Side-chain recognition between a nanobody and a cyanobacterial acetyltransferase

The target was a GNAT-family acetyltransferase from Cyanophyceae.

Target sequence: MVTIRPFQTQDIPAIAQLFHDTVHTINAQDYSPAQLRAWAPDDLYFRDWETRCHACFTYIAEEDTQILGFAELSPAGHIGCFYCHKDHQRRGIGRQLYQALLAQADQLQLSTLTVEASITAKPFFAALGFRILQAQQVQRHQQTLTNYRMIKQLR

Its site combined two helical stretches with neighbouring strands and loops, and the binder was a nanobody (VHH).

Starting binder sequence: EVQLVESGGRLVRTGGSLRLSCAASGFTSSIRYMGWFRQAPGKEREVVAAINWGRGGTWHADFVKGRFTISRDNAKNTVYLQMNSLKPEDTAVYYCAATARRPGPVLKVYWGQGTQVTVSS

Structure prediction before any mutation:
Amino acid sequence: MVTIRPFQTQDIPAIAQLFHDTVHTINAQDYSPAQLRAWAPDDLYFRDWETRCHACFTYIAEEDTQILGFAELSPAGHIGCFYCHKDHQRRGIGRQLYQALLAQADQLQLSTLTVEASITAKPFFAALGFRILQAQQVQRHQQTLTNYRMIKQLR
Amino acid sequence: EVQLVESGGRLVRTGGSLRLSCAASGFTSSIRYMGWFRQAPGKEREVVAAINWGRGGTWHADFVKGRFTISRDNAKNTVYLQMNSLKPEDTAVYYCAATARRPGPVLKVYWGQGTQVTVSS
Repeated sequence: MVTIRPFQTQDIPAIAQLFHDTVHTINAQDYSPAQLRAWAPDDLYFRDWETRCHACFTYIAEEDTQILGFAELSPAGHIGCFYCHKDHQRRGIGRQLYQALLAQADQLQLSTLTVEASITAKPFFAALGFRILQAQQVQRHQQTLTNYRMIKQLR
Repeated sequence: EVQLVESGGRLVRTGGSLRLSCAASGFTSSIRYMGWFRQAPGKEREVVAAINWGRGGTWHADFVKGRFTISRDNAKNTVYLQMNSLKPEDTAVYYCAATARRPGPVLKVYWGQGTQVTVSS
């Protein structure tokens, strides 16, 4: 049974690896290898995961001590990272993580949620009721990646 | 009984400064985050700044970046909001919020009663 819980610092090695693996396998259907390396470099700790994950409401999907996904919600309602383990994609884990973010947003009395969705993730957020505000071009390490600023009204 | 007590709100002129404080008491579990929200008349409540209690990491809304600074004193269970270069659009009731761990996936959010900040032209 998959459970959702708040992030803890000991989760960092697993979520750093999960982020890299998921970007390079799942997002590969919509992005070139050069774009993927720019977004998720081979140095898993290119990003200060501890500072980032503690600066927002970060949730972990877990089964039998294995981390299967994580998602971040800022205090303003912006969804940061939202990733499910590459080998567990069709198990409803994304919806469970989203429900935790939605419940936290309700506790904070937020009126909207926003996300900058990859091409790959756009259909998932659209099915949750997000609408596109604009397509945008993001620059990373001499690469340009298209993603979508999306919004959902909660109240 | 959990309590959040805000203080420091008052009338100031445009360009002025204020420091808000919020003292937390009655928590039986550790505080995870504290923060400040504001609500102006006829507008929705919006987050101003937040701080991770244990780690000290901060977050500030873009509309206050460079002007407001959140800080904490863990020994006093108190969070502060230093507000500089105040503008009339900063006029609002400012609410302290704190989150604490509980069983389940969602952090419980507690709210203070609010403190009025009024910025005159």

On the target, one helical stretch ran from E50 to A55 and the other from A100 to L108. Strands supplied I4, P6, F57 and Y59, and loops added F7, C56, P75, A76 and Q109. Numbering is sequential along each chain and follows no antibody scheme. None of these binders was made or assayed; all structures and outcomes were computed. Each round applied a change to the current lead, initially the starting design.

Round 1. W59M was predicted to be a heavy loser for binding the target. The binder's tryptophan, in CDR2, had rested against the target loop at P75 and A76. With methionine, the complex could not be modelled reliably, so the new contacts were unknown. A flexible chain was probably a poor substitute for a broad, rigid ring on this nonpolar surface. Tryptophan was retained.

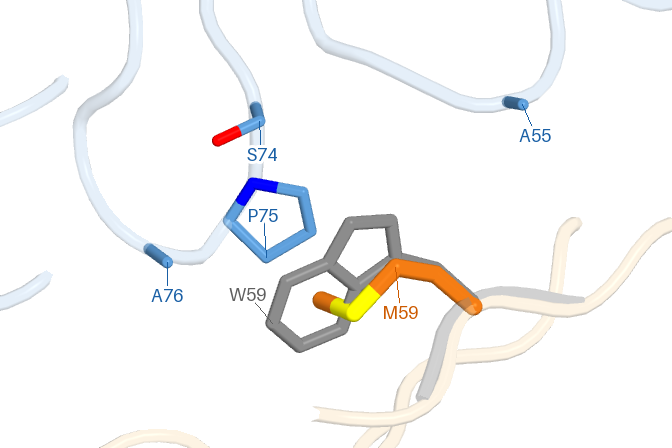
W59M laid onto the earlier design's pose near target A55, S74, P75 and A76, with the old side chain gray, the new one orange and target residues blue. Only one of the repeated predictions is pictured each time, with dashes for its possible hydrogen bonds; the description keeps to bonds found in a majority of the models.

Round 2. Relative to the current lead, L107I greatly weakened the predicted association. This CDR3 leucine had lain against target F57 while its backbone hydrogen-bonded to target Q104. The variant gave no trustworthy pose. Isoleucine has the same size and nonpolar character but branches at the beta carbon, next to the backbone, which suggested a problem of shape. The change was dropped.

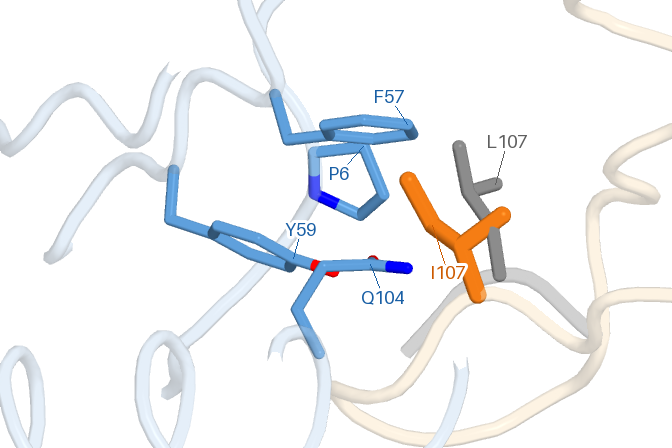
L107I beside target P6, F57, Y59 and Q104.

Round 3. Following P105K, the modelled complex was much less stable. The CDR3 proline had touched I4 on a target strand, whereas the lysine variant could not be placed with confidence. Proline restrains a loop and offers a nonpolar ring, and a long, charged side chain may have forfeited either benefit. Proline stayed.

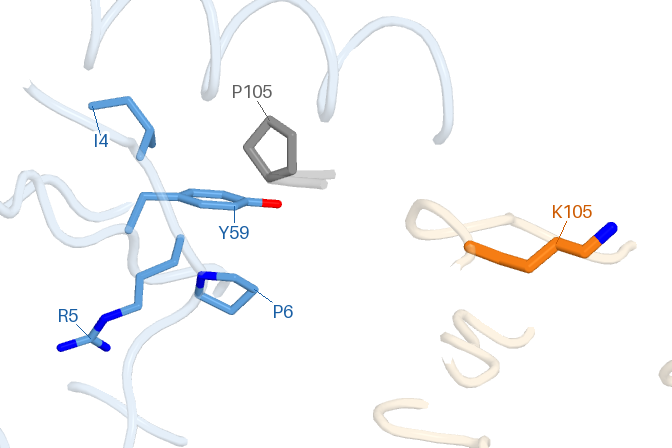
P105K laid onto the earlier design's pose, with target I4, R5, P6 and Y59.

Round 4. The R55L mutant was expected to bind more avidly than the current lead. The CDR2 arginine had formed a salt bridge with target E50 and leaned on target H54. Leucine gave up the salt bridge but kept the histidine contact, and elsewhere binder V106 gained contact with target Y59. Ion pairs compete with water and often yield little net benefit, so a shorter nonpolar side chain may have covered H54 at lower cost. R55L was carried forward.

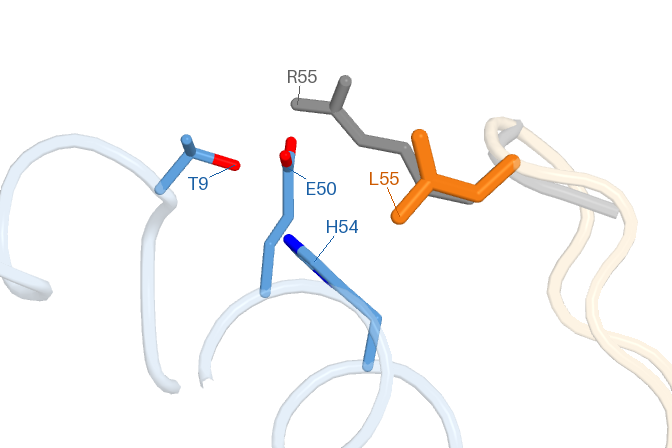
R55L with target T9, E50 and H54.

Round 5. The V109D variant's predicted engagement with the target faded sharply. The CDR3 valine had nestled against target Q107 and L108, with a backbone hydrogen bond to Q107. No dependable pose emerged for aspartate. A plausible cause was the cost of stripping water from a carboxylate beside a leucine. Valine was kept.

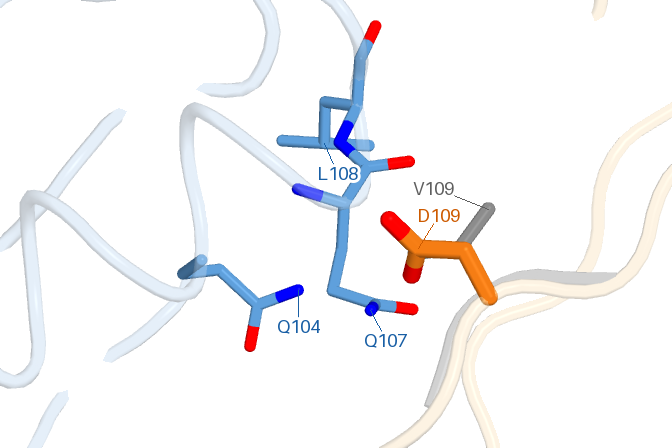
V109D laid onto the earlier design's pose, near target Q104, Q107 and L108.

Round 6. As the calculations had it, G57V was a large gain for binding. The CDR2 glycine had made no steady contact, whereas valine reached T51, H54 and A55 on a target helix. The hydrogen bond from binder N52 to the backbone of target H54 disappeared, but covering more of the helix with a compact nonpolar group apparently outweighed that loss. G57V joined R55L in the current lead.

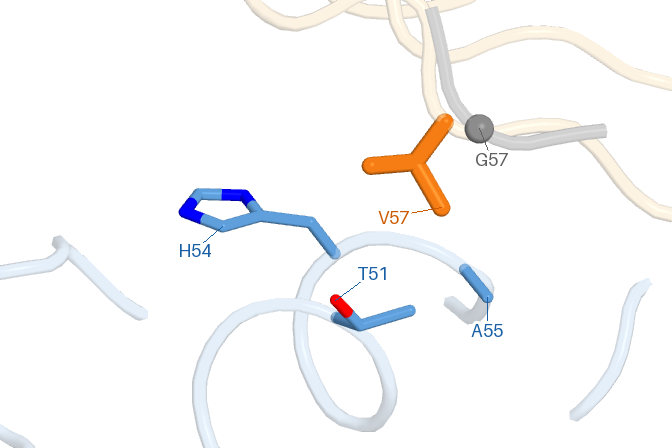
G57V alongside target T51, H54 and A55.

Round 7. Y33F could be called neutral for predicted binding. The CDR1 tyrosine had hydrogen-bonded to the target backbone at H54 and C56 and touched target F57. Phenylalanine, lacking the hydroxyl, lost those bonds but sat against target H54, A55, C56 and F57, while binder N52 recovered its bond to the H54 backbone. Gains and losses seemed to cancel, and the current lead kept tyrosine.

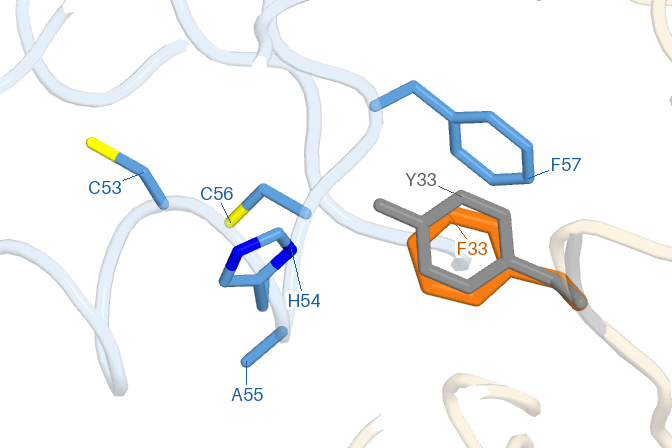
Y33F with target residues C53 through F57.

Round 8. Relative to the current lead, K108P weakened the computed association. Both lysine and proline at this CDR3 position only grazed target Q107, and the differences lay elsewhere. Binder R101 lost target P6, and binder V106 lost target Y59 and A100, although the backbone of binder P105 gained a hydrogen bond to target Y59. Proline's restricted backbone may have shifted the surrounding loop. The change was not adopted.

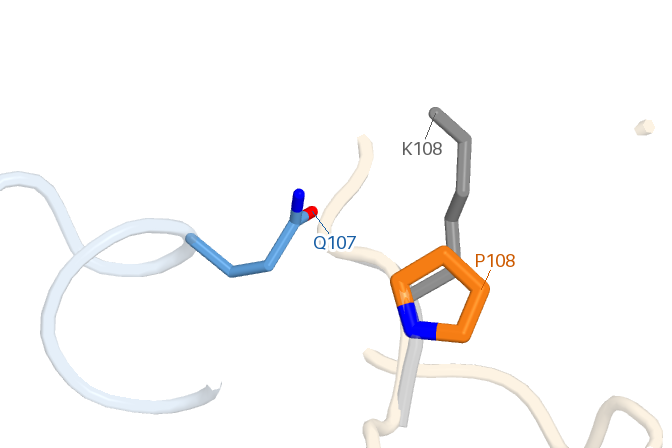
K108P next to target Q107.

Round 9. Following V106Y, the complex was predicted to be less stable. The CDR3 valine had fitted among target Y59, A100 and A103. Tyrosine kept Y59 and A103 but exchanged A100 for Q104 and Q107. Binder N52 also regained its bond to the target H54 backbone, and binder P105 touched target I4. These contacts did not explain the decline, though the ring may have been too bulky for the space. Valine remained.

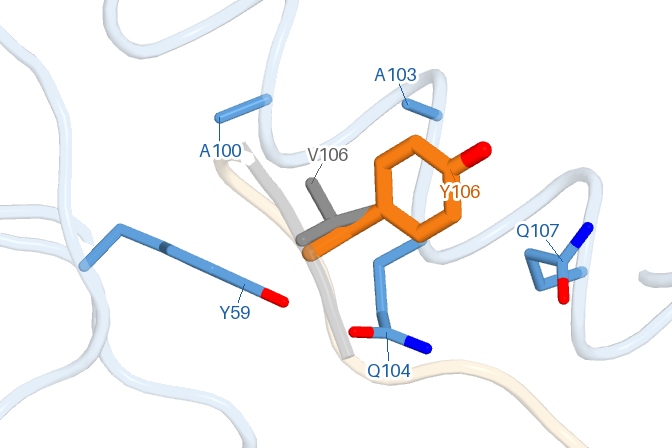
V106Y among target Y59, A100, A103, Q104 and Q107.

Round 10. The V109L mutant was expected to bind far less avidly than the current lead. Leucine preserved valine's contacts with target Q107 and L108, including the backbone hydrogen bond, and binder P105 picked up target I4. Nothing in those contacts accounted for so large a loss. Valine's compact, beta-branched shape may have suited the local backbone better, and it was retained.

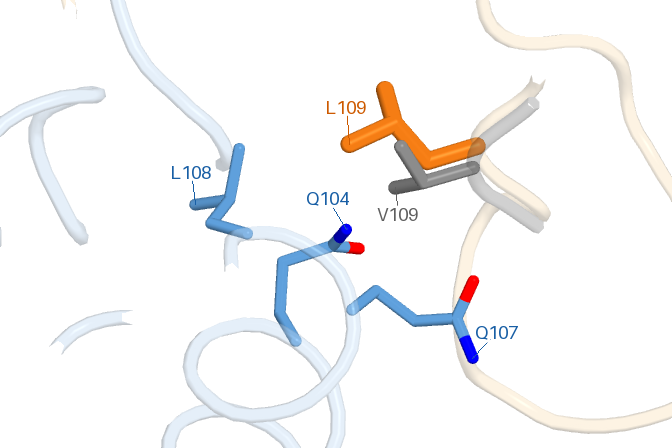
V109L beside target Q104, Q107 and L108.

Round 11. The V109W variant's modelled engagement with the target fell steeply. Tryptophan kept valine's contacts and extended to target F57. Meanwhile binder T99 lost F57, binder R101 lost target P6, and target Y59 parted from binder V106 to meet binder P105 instead. The large ring appeared to have found room at its neighbours' expense. The change was discarded.

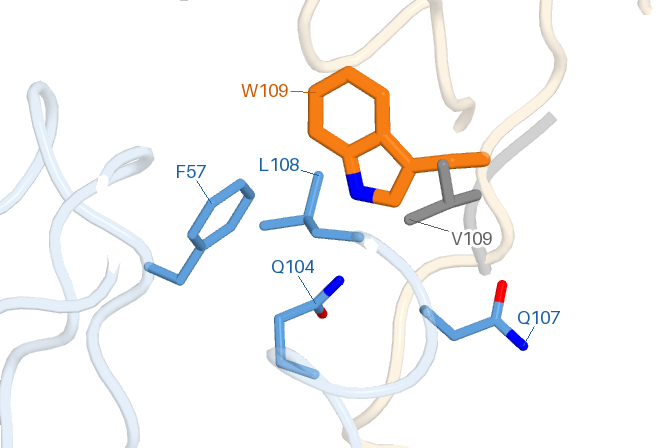
V109W with target F57, Q104, Q107 and L108.

Round 12. Judged by the predictions, L107T was a large loss for binding. In the current lead, leucine touched target P6 and F57 and made backbone hydrogen bonds to target Y59 and Q104. Threonine kept all but P6. Farther away, binder F37, V57 and W59 lost contact with target L108, H54 and P75, respectively. Threonine, like isoleucine, is beta-branched, so leucine's more distant branch may have helped seat the whole binder. Leucine stayed.

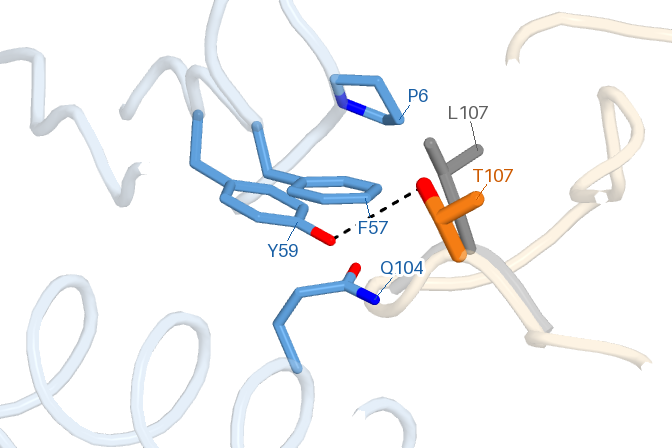
L107T near target P6, F57, Y59 and Q104.

Round 13. V109H counted as a heavy loser for predicted binding. Histidine, like valine, lay against target Q107 and L108 and held the backbone hydrogen bond to Q107, so the contacts offered no explanation. Together with aspartate, leucine and tryptophan, it suggested that the position needed a side chain both small and nonpolar. The current lead was unchanged.

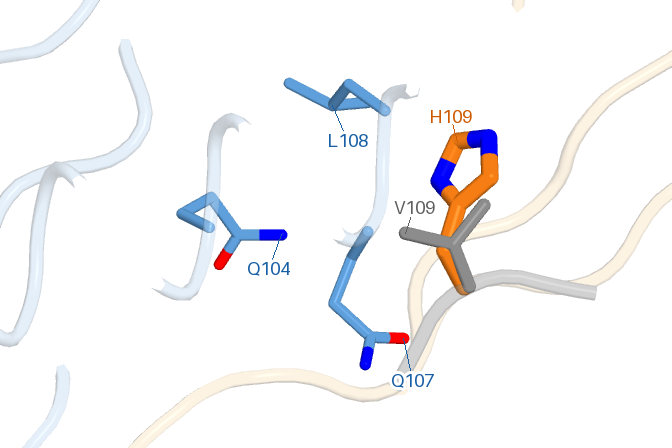
V109H alongside target Q104, Q107 and L108.

Round 14. Relative to the current lead, T99A strengthened the predicted association. Both residues at this CDR3 position touched target F57, and no altered contact revealed the cause. Alanine may have relieved crowding or avoided burying a hydroxyl against the aromatic ring. T99A was carried forward with R55L and G57V.

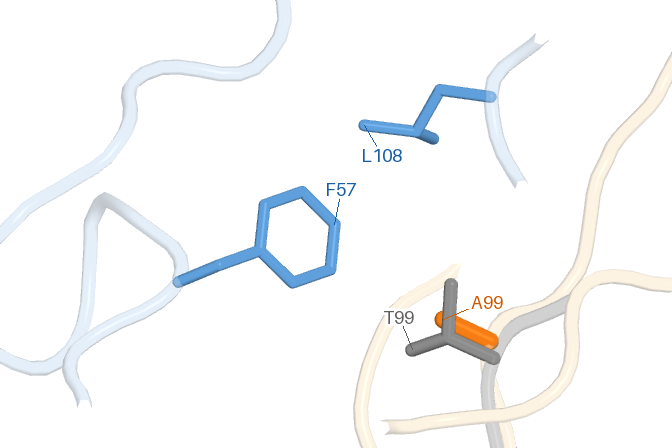
T99A with target F57 and L108.

Round 15. Following W59Y, the modelled complex was about equally stable. The binder's new tyrosine stayed on target P75 but lacked tryptophan's contact with target A76. Set beside the methionine result, obtained in an earlier design, this suggested that an aromatic face against the proline was what mattered. Tryptophan was kept.

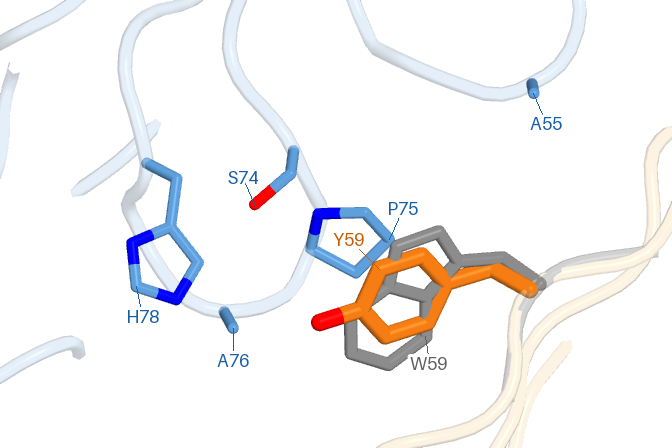
W59Y near target A55, S74, P75, A76 and H78.

Round 16. The R101T mutant was expected to bind much as the current lead did. The CDR3 arginine had touched target P6, while threonine found no steady partner. Hydrogen bonds from binder R32 to the target F7 backbone and from the binder L107 backbone to target Y59 also lapsed, and binder P105 gained target I4. The lost interactions were presumably minor or compensated. Arginine remained.

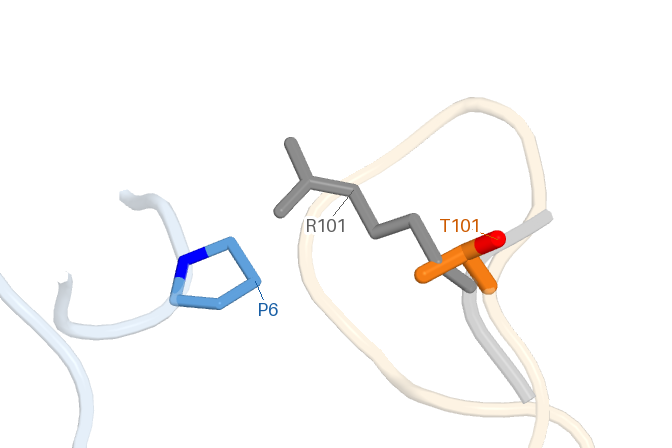
R101T beside target P6.

Round 17. With K108P, now tried alongside T99A, predicted engagement with the target faded. Proline, like lysine, merely brushed target Q107. Binder V106 again lost target Y59 and A100, and binder L107 lost its backbone bond to target Y59, although binder P105 gained target I4. The repeated disturbance at V106 supported the inference that proline distorted the loop. Lysine was retained.

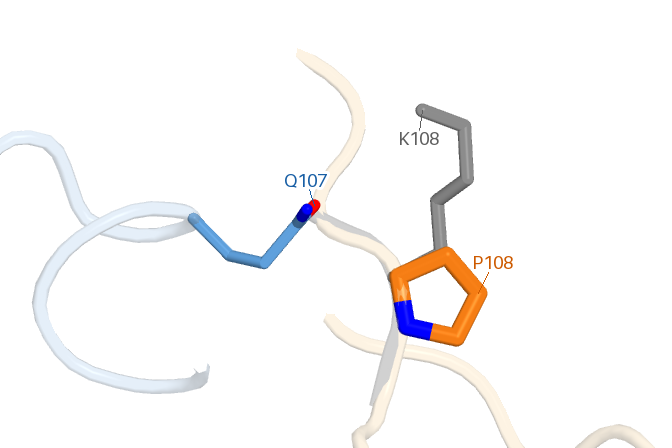
K108P with target Q107.

The best design overall was R55L/G57V/T99A. It was predicted to bind far better than the start, and its interface was modelled with confidence.

Final binder sequence: EVQLVESGGRLVRTGGSLRLSCAASGFTSSIRYMGWFRQAPGKEREVVAAINWGLGVTWHADFVKGRFTISRDNAKNTVYLQMNSLKPEDTAVYYCAAAARRPGPVLKVYWGQGTQVTVSS

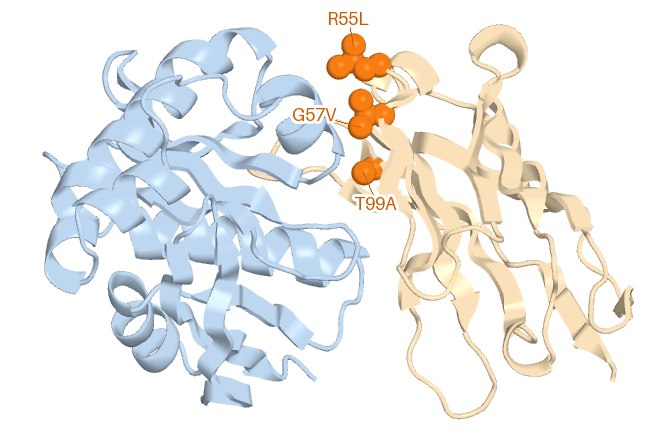
The whole final complex, with the target pale blue, the binder pale orange and the side chains changed by R55L/G57V/T99A as orange spheres.

For this target, the predictions favored closely fitted nonpolar side chains. In the binder's CDR2, that meant leucine at 55 and valine at 57 over the target's E50 to A55 helix, and tryptophan or tyrosine at 59 against target P75. In CDR1, either tyrosine or phenylalanine served at 33. In CDR3, the predictions favored alanine at 99 and leucine at 107 against target F57, with valines at 106 and 109 along the other helix and backbone hydrogen bonds to target Q104 and Q107. Binder position 101 tolerated threonine, while the framework contacts went untested.

The binder changes that the predictions disfavored were methionine at 59, lysine for proline at 105, a bulky ring at 106, beta-branching at 107, proline at 108, and a charged or larger residue at 109. Shape appeared to matter most along this stretch of CDR3, where even a conservative change could be very costly.